The target is the Mu-like prophage FluMu N-terminal domain-containing protein from Alphaproteobacteria.

Target sequence: MTGKFLIAATVAAGFWRCGRHFTESGIVVDGSDFTEEQWERLKAEAKLRVEEVPEDDDAGPDERAVRIAEGITTLSAEDFQRDGKPKLDSLNALLGDELGKITGAERDAVWRVVKEGGFEAPTASS

Starting minibinder sequence: SKEFAKKLKKMNKKELLKVAEEYQKEALQPEKIDPEEAKIRIQQIDLIIQRLENSLVISEAKKRLIILQLKFARKSLEKILQ

In silico complex, binder last:
Amino acid sequence: MTGKFLIAATVAAGFWRCGRHFTESGIVVDGSDFTEEQWERLKAEAKLRVEEVPEDDDAGPDERAVRIAEGITTLSAEDFQRDGKPKLDSLNALLGDELGKITGAERDAVWRVVKEGGFEAPTASS
Amino acid sequence: SKEFAKKLKKMNKKELLKVAEEYQKEALQPEKIDPEEAKIRIQQIDLIIQRLENSLVISEAKKRLIILQLKFARKSLEKILQ
């Protein structure tokens, strides 16, 4: 077996199999941690759930874009433009040291995702 | 509820991502959700977030984005409750 796998017990007390105690939350193991015979036993065990962990991922979202999105949600009402977009200067003040200069194009692309996800810019409060 | 939390524990990656998406999308139409249902969904969203935080099979970047979106949903539902 190649790759990484999550093996979790289906019972709260956990379950011993092939020399390992698997908890209900599970353990990530390498495919090379067990022999082919052991893998047959692990996959056949009703008290274990075996799930492949993707090696290459879900080409998950860009880390830079996620960090910008998170930053947008921490801004105050005065840090948003009239059209609802976050001010570029405010984003760079918040994140520029961490991420390097954020461009207007990046701000616009991330804003589109955040707005479509249901985010609303904060309103000023007294 | 405890039953919902138990159900989440047994979900694989695909099921967990699907339920998160459903809760996020439904909150985009808050006018269709009555206040008692909104209270229940807020509790369920909190459990989904906790389960996502504990996942060993979802990448950290993906967790962060989905959790962020669920927090938007939670806030939208909170407005229904005032």

All structures and binding outcomes here are computed predictions, not measurements.

## Variant 1

Q24N+L28E alters two residues in the binder's second helix that graze target E116 and G117, with L28 also near G118. The predicted effect is strongly negative, and no reliable complex emerges. E28 may be repelled by target E116, though such faint original contacts explain little.

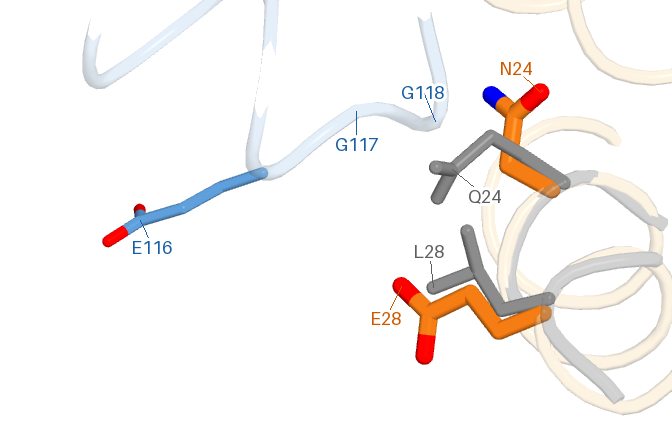
Q24N+L28E overlaid on the earlier pose near target E116, G117 and G118, with old side chains gray, new ones orange and target residues blue. Here and below, any dashes link polar atoms that lie close in one sampled model; the text goes by what most predictions agree on, which may be fewer bonds.

## Variant 2

M11Q+L68F replaces a binder loop methionine that brushes target R49 and a fourth-helix leucine resting against target A69, E70 and T73. The result is a large predicted loss, with the binder's placement uncertain. Phenylalanine may be too bulky for the leucine's site, but M11Q could also contribute.

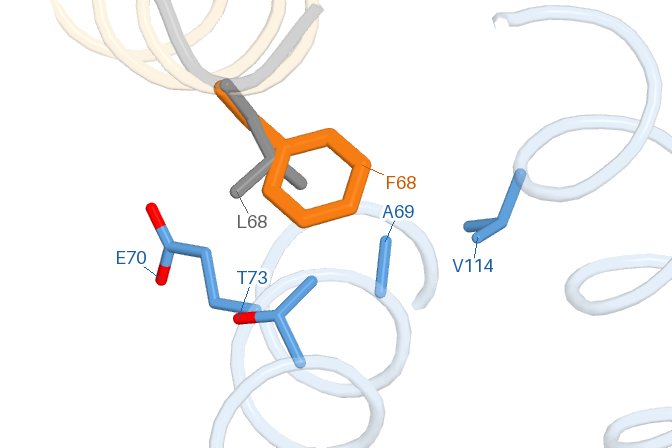
L68F overlaid on the earlier pose beside target A69, E70, T73 and V114.

## Variant 3

In K9Y+R64F, the original K9, in the binder's first helix, forms a salt bridge with target E24, while R64, in the fourth, bridges target E63 and E70 and contacts V66. The variant is predicted to bind far more weakly and has no dependable pose. Neither aromatic can replace the lost charge pairing, a likely cause.

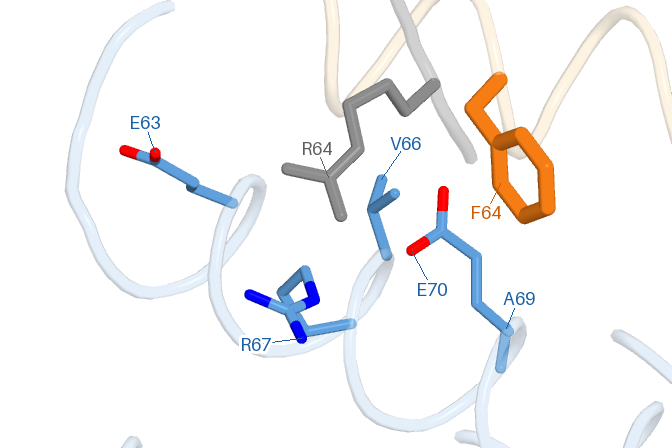
R64F with target E63, V66, R67, A69 and E70.

## Variant 4

A61T+S76R changes the binder's fourth helix, where A61 lightly meets target P61, E63 and V66, and S76 has no persistent partner. The variant outperforms the starting design in silico and becomes the incumbent. T61 sits against target P61 and E63 and hydrogen-bonds to the P61 backbone. R76 reaches target G118 and E120, making a backbone hydrogen bond with the first and a salt bridge with the second. Either underused position could supply the gain.

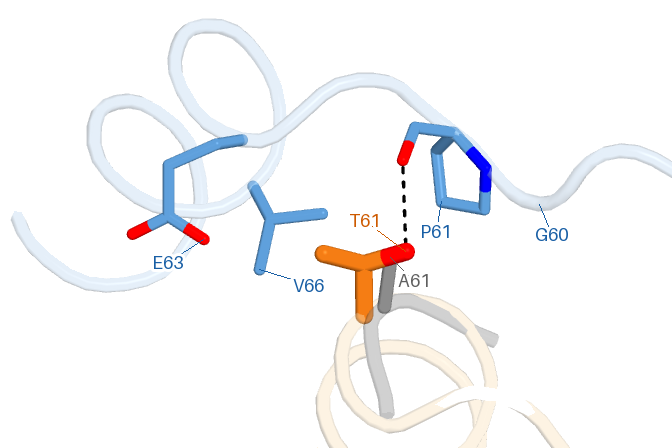
A61T with target G60, P61, E63 and V66.

## Variant 5

N12Y+K13V+R64N+F72L affects both ends of the interface. Binder N12 contacts target E51, and K13 makes a backbone hydrogen bond to E51 and a salt bridge to D58. R64 pairs with target E63 and E70, while F72 covers target T73, V114, G118 and F119. The set is expected to hurt badly, and no credible pose remains. Stripping positive charge from an acidic surface is a plausible reason.

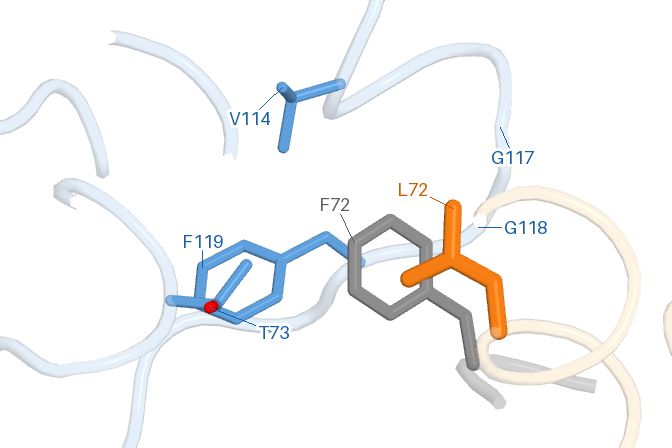
F72L overlaid on the earlier pose near target T73, V114, G118 and F119.

## Variant 6

L68D+R76W exchanges the leucine lying on target A69, E70 and T73 and the arginine engaging target G118 and E120. A steep predicted loss follows, without a trustworthy complex. Aspartate would put negative charge beside target E70, and tryptophan cannot form the E120 salt bridge, so both are suspect.

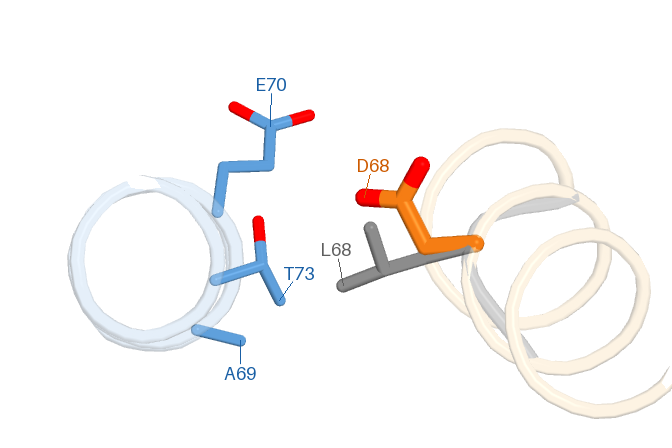
L68D overlaid on the earlier pose beside target A69, E70 and T73.

## Variant 7

K9P+K13R+L68V+F72W replaces the binder lysines paired with target E24 and D58, along with the leucine and phenylalanine flanking target T73. It underperforms the incumbent by a wide margin in silico. R13 and W72 preserve and extend their predecessors' contacts. However, P9 trades the E24 salt bridge for a backbone hydrogen bond to target R49, V68 reaches only target E70, and T61 loses its hydrogen bond. Reduced coverage at 68 and a helix-straining proline may outweigh the added contacts.

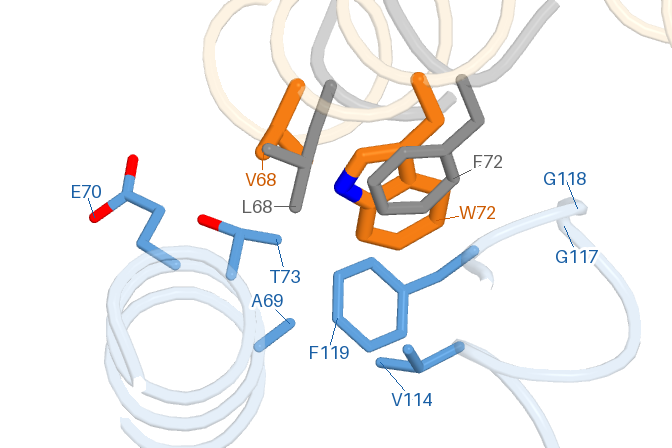
F72W and L68V with target A69, E70, T73, V114 and F119.

## Variant 8

S59K+E60K+L65M+F72N spans the binder's fourth helix and the preceding loop. S59 skims target G60, E60 has no stable partner, L65 meets target P61 and V113, and F72 covers target T73, V114, G118 and F119. The predicted effect is positive, making this the new incumbent.

K59 now lies against target P54 and D58, K60 approaches D58, and M65 spans target V66, A69 and V113. N72 retains only target F119, so an aromatic at 72 appears dispensable in this combination. Better charge matching near the target's acidic loop may drive the gain, though no mutation is isolated.

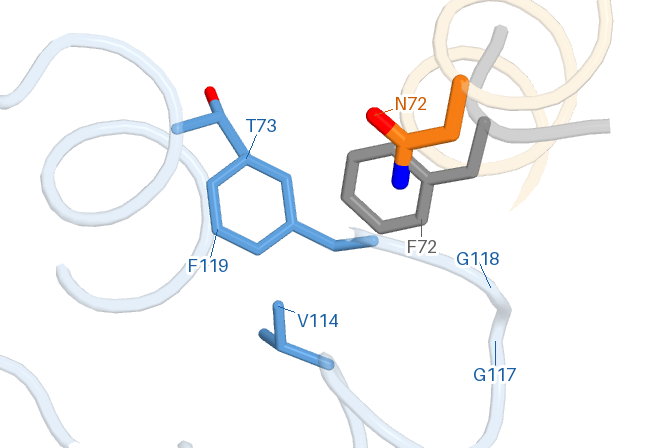
F72N with target T73, V114, G117, G118 and F119.

## Variant 9

Before K9Y+N12Q+L68S+Q69T, binder K9 pairs with target E24, N12 now contacts R49, L68 rests on A69, E70 and T73, and Q69 meets G117. Predicted binding is much weaker, with the pose unresolved. The variant gives up a salt bridge and shrinks the nonpolar side chain at 68, either of which could be responsible.

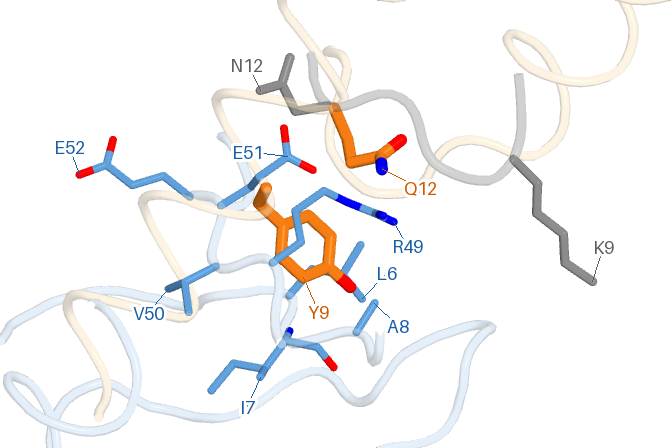
K9Y and N12Q overlaid on the earlier pose near target L6, R49 and E51.

## Variant 10

L56N+L68M substitutes a binder loop leucine loosely adjoining target L6, V28, V53 and P54, and the leucine on target A69, E70 and T73. The outcome is a predicted loss. M68 keeps the same partners and N56 contacts target V28, while T61 loses target V66. The cost may come from a polar amide on a nonpolar patch or from methionine's flexibility.

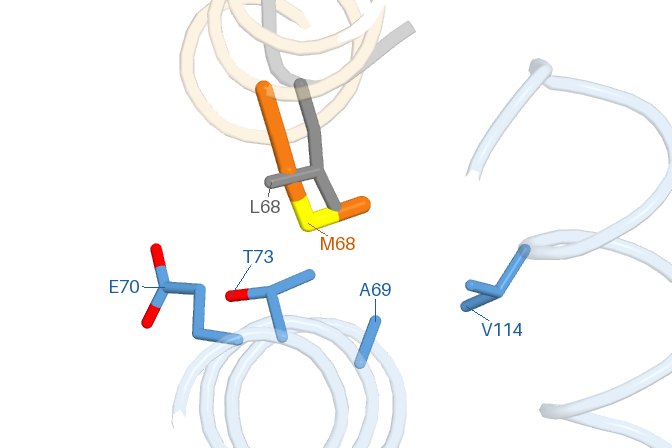
L68M with target A69, E70, T73 and V114.

## Variant 11

N12D+I58E+T61K+R64N involves binder N12 at target R49, I58 near target P54, T61 against target D62, E63 and V66, and the R64 salt bridges to target E63 and E70. The predicted effect is severely negative, and the binder finds no convincing position. Adding carboxylates while removing the arginine probably suits this acidic target poorly.

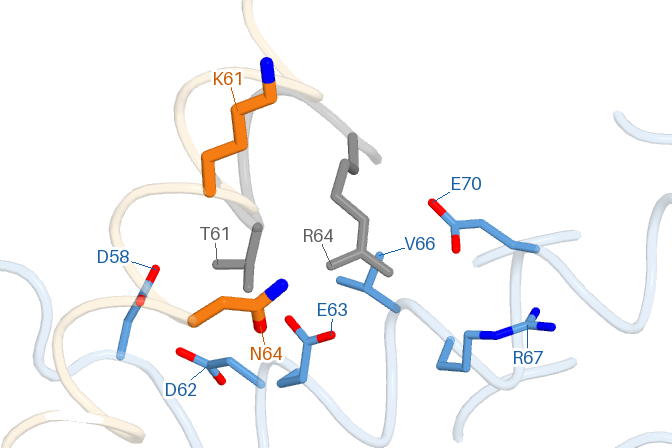
T61K and R64N overlaid on the earlier pose near target D62, E63, V66 and E70.

## Variant 12

R64H+L68K changes neighbors one helical turn apart, both contacting target E70, with R64 also bridging E63 and L68 covering A69 and T73. This pair underperforms heavily in silico and yields no reliable pose. Histidine is shorter than arginine and mostly neutral, and lysine at 68 apparently cannot compensate, perhaps because that site prefers a nonpolar group.

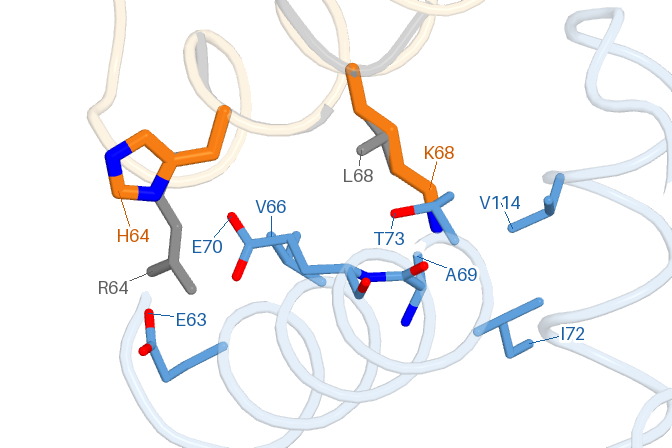
R64H and L68K overlaid on the earlier pose near target E63, A69, E70 and T73.

## Variant 13

K59M+R64D replaces the lysine at target P54 and D58 and the arginine between target E63 and E70. The change is expected to hurt greatly, leaving the binding mode undefined. D64 would face glutamates with a like charge, and M59 offers the acidic loop no countercharge.

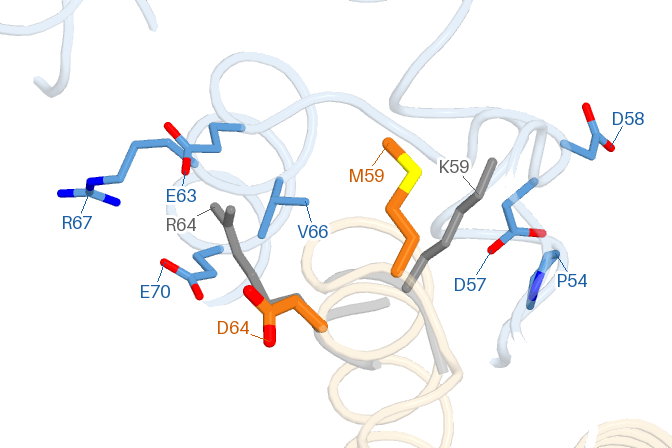
R64D and K59M with target P54, D58, E63 and E70.

## Variant 14

K60N+T61V edits the start of the binder's fourth helix, where K60 grazes target D58 and T61 contacts target D62, E63 and V66. A large predicted loss results. V61 keeps those partners, but N60 has none, and binder K10, Q69 and R76 lose contacts with target R49, G117 and E120, respectively. Losing a charge and a hydroxyl amid acidic residues may matter, although local contacts hardly explain so large a drop.

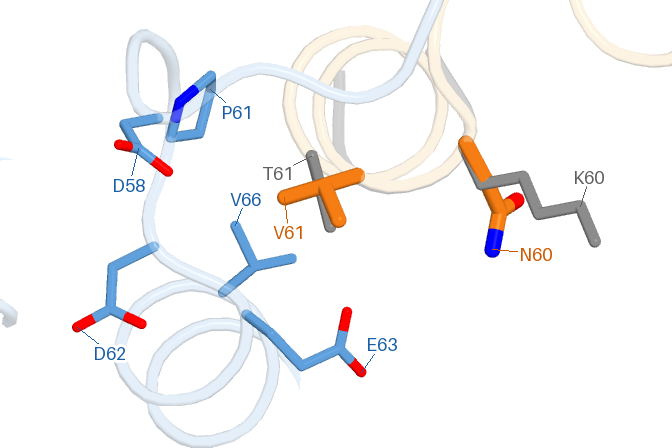
T61V and K60N with target D58, P61, D62, E63 and V66.

## Variant 15

With L28T+T61K, the outgoing leucine just reaches target G118, and the threonine meets target D62, E63 and V66. The variant is predicted to bind much more weakly. K61 gains a salt bridge to target D62 but leaves E63, T28 makes no lasting contact, and binder K79 loses its salt bridge to target E120. Position 61 may need a compact polar residue, or L28 may support the binder's fold.

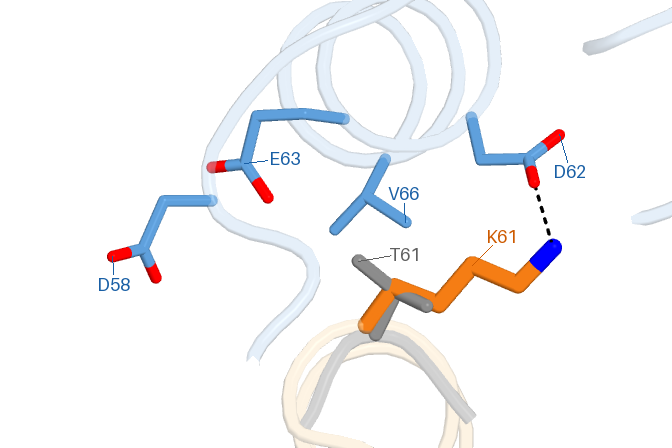
T61K with target D58, D62, E63 and V66.

## Variant 16

I33F+Q69H alters a binder loop isoleucine with no regular target contact and a fourth-helix glutamine touching target G117. The result is a predicted gain, and both mutations are retained. H69 contacts target V113 as well as G117, while F33 stays off the interface. The histidine ring plausibly fits this surface better, though an indirect effect of F33 remains possible.

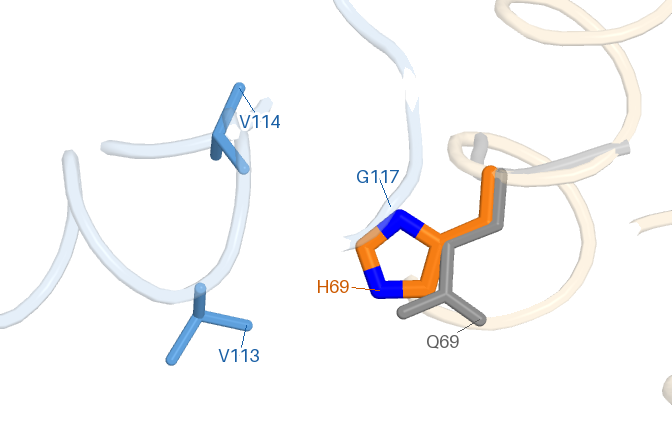
Q69H with target V113, V114 and G117.

## Final design

The best design is variant 16, carrying I33F+S59K+E60K+A61T+L65M+Q69H+F72N+S76R. It far outperforms the starting design in silico, and its interface is predicted with confidence.

Final sequence: SKEFAKKLKKMNKKELLKVAEEYQKEALQPEKFDPEEAKIRIQQIDLIIQRLENSLVIKKTKKRMIILHLKNARKRLEKILQ

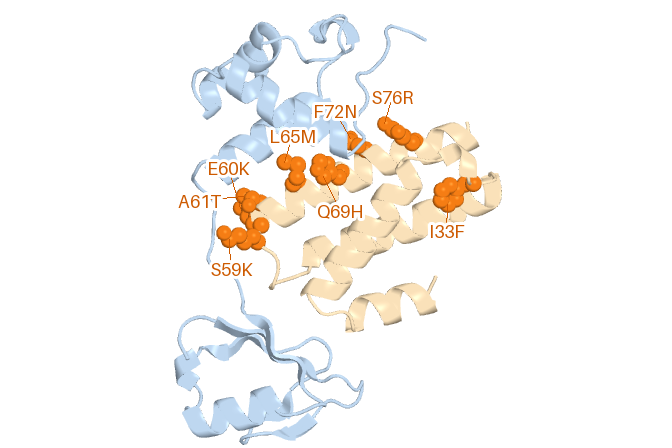
The final complex, with the target pale blue, the binder pale orange and side chains that differ from the start as orange spheres.

The predictions favor a binder whose fourth helix places basic side chains opposite the target's acids: K60 at D58, R64 at E63 and E70, and R76 and K79 at E120. Among these, the helix carries a compact polar T61 at target D62 and E63, nonpolar M65 at V66 and A69, L68 at A69, E70 and T73, and H69 at V113 and G117. A small amide at 72 suffices against target F119.

Outside that helix, the favored design pairs K9 with target E24, sets V57 against target L6 and E51, and rests K59 on target P54. Binder K10 and K13 make backbone hydrogen bonds with target R49 and E51.

The predictions disfavor adding acidic residues near the target's carboxylates and replacing K9, T61, R64 or L68, since every variant that replaces one of these loses. Because mutations always come in groups, these preferences are inferences rather than isolated effects.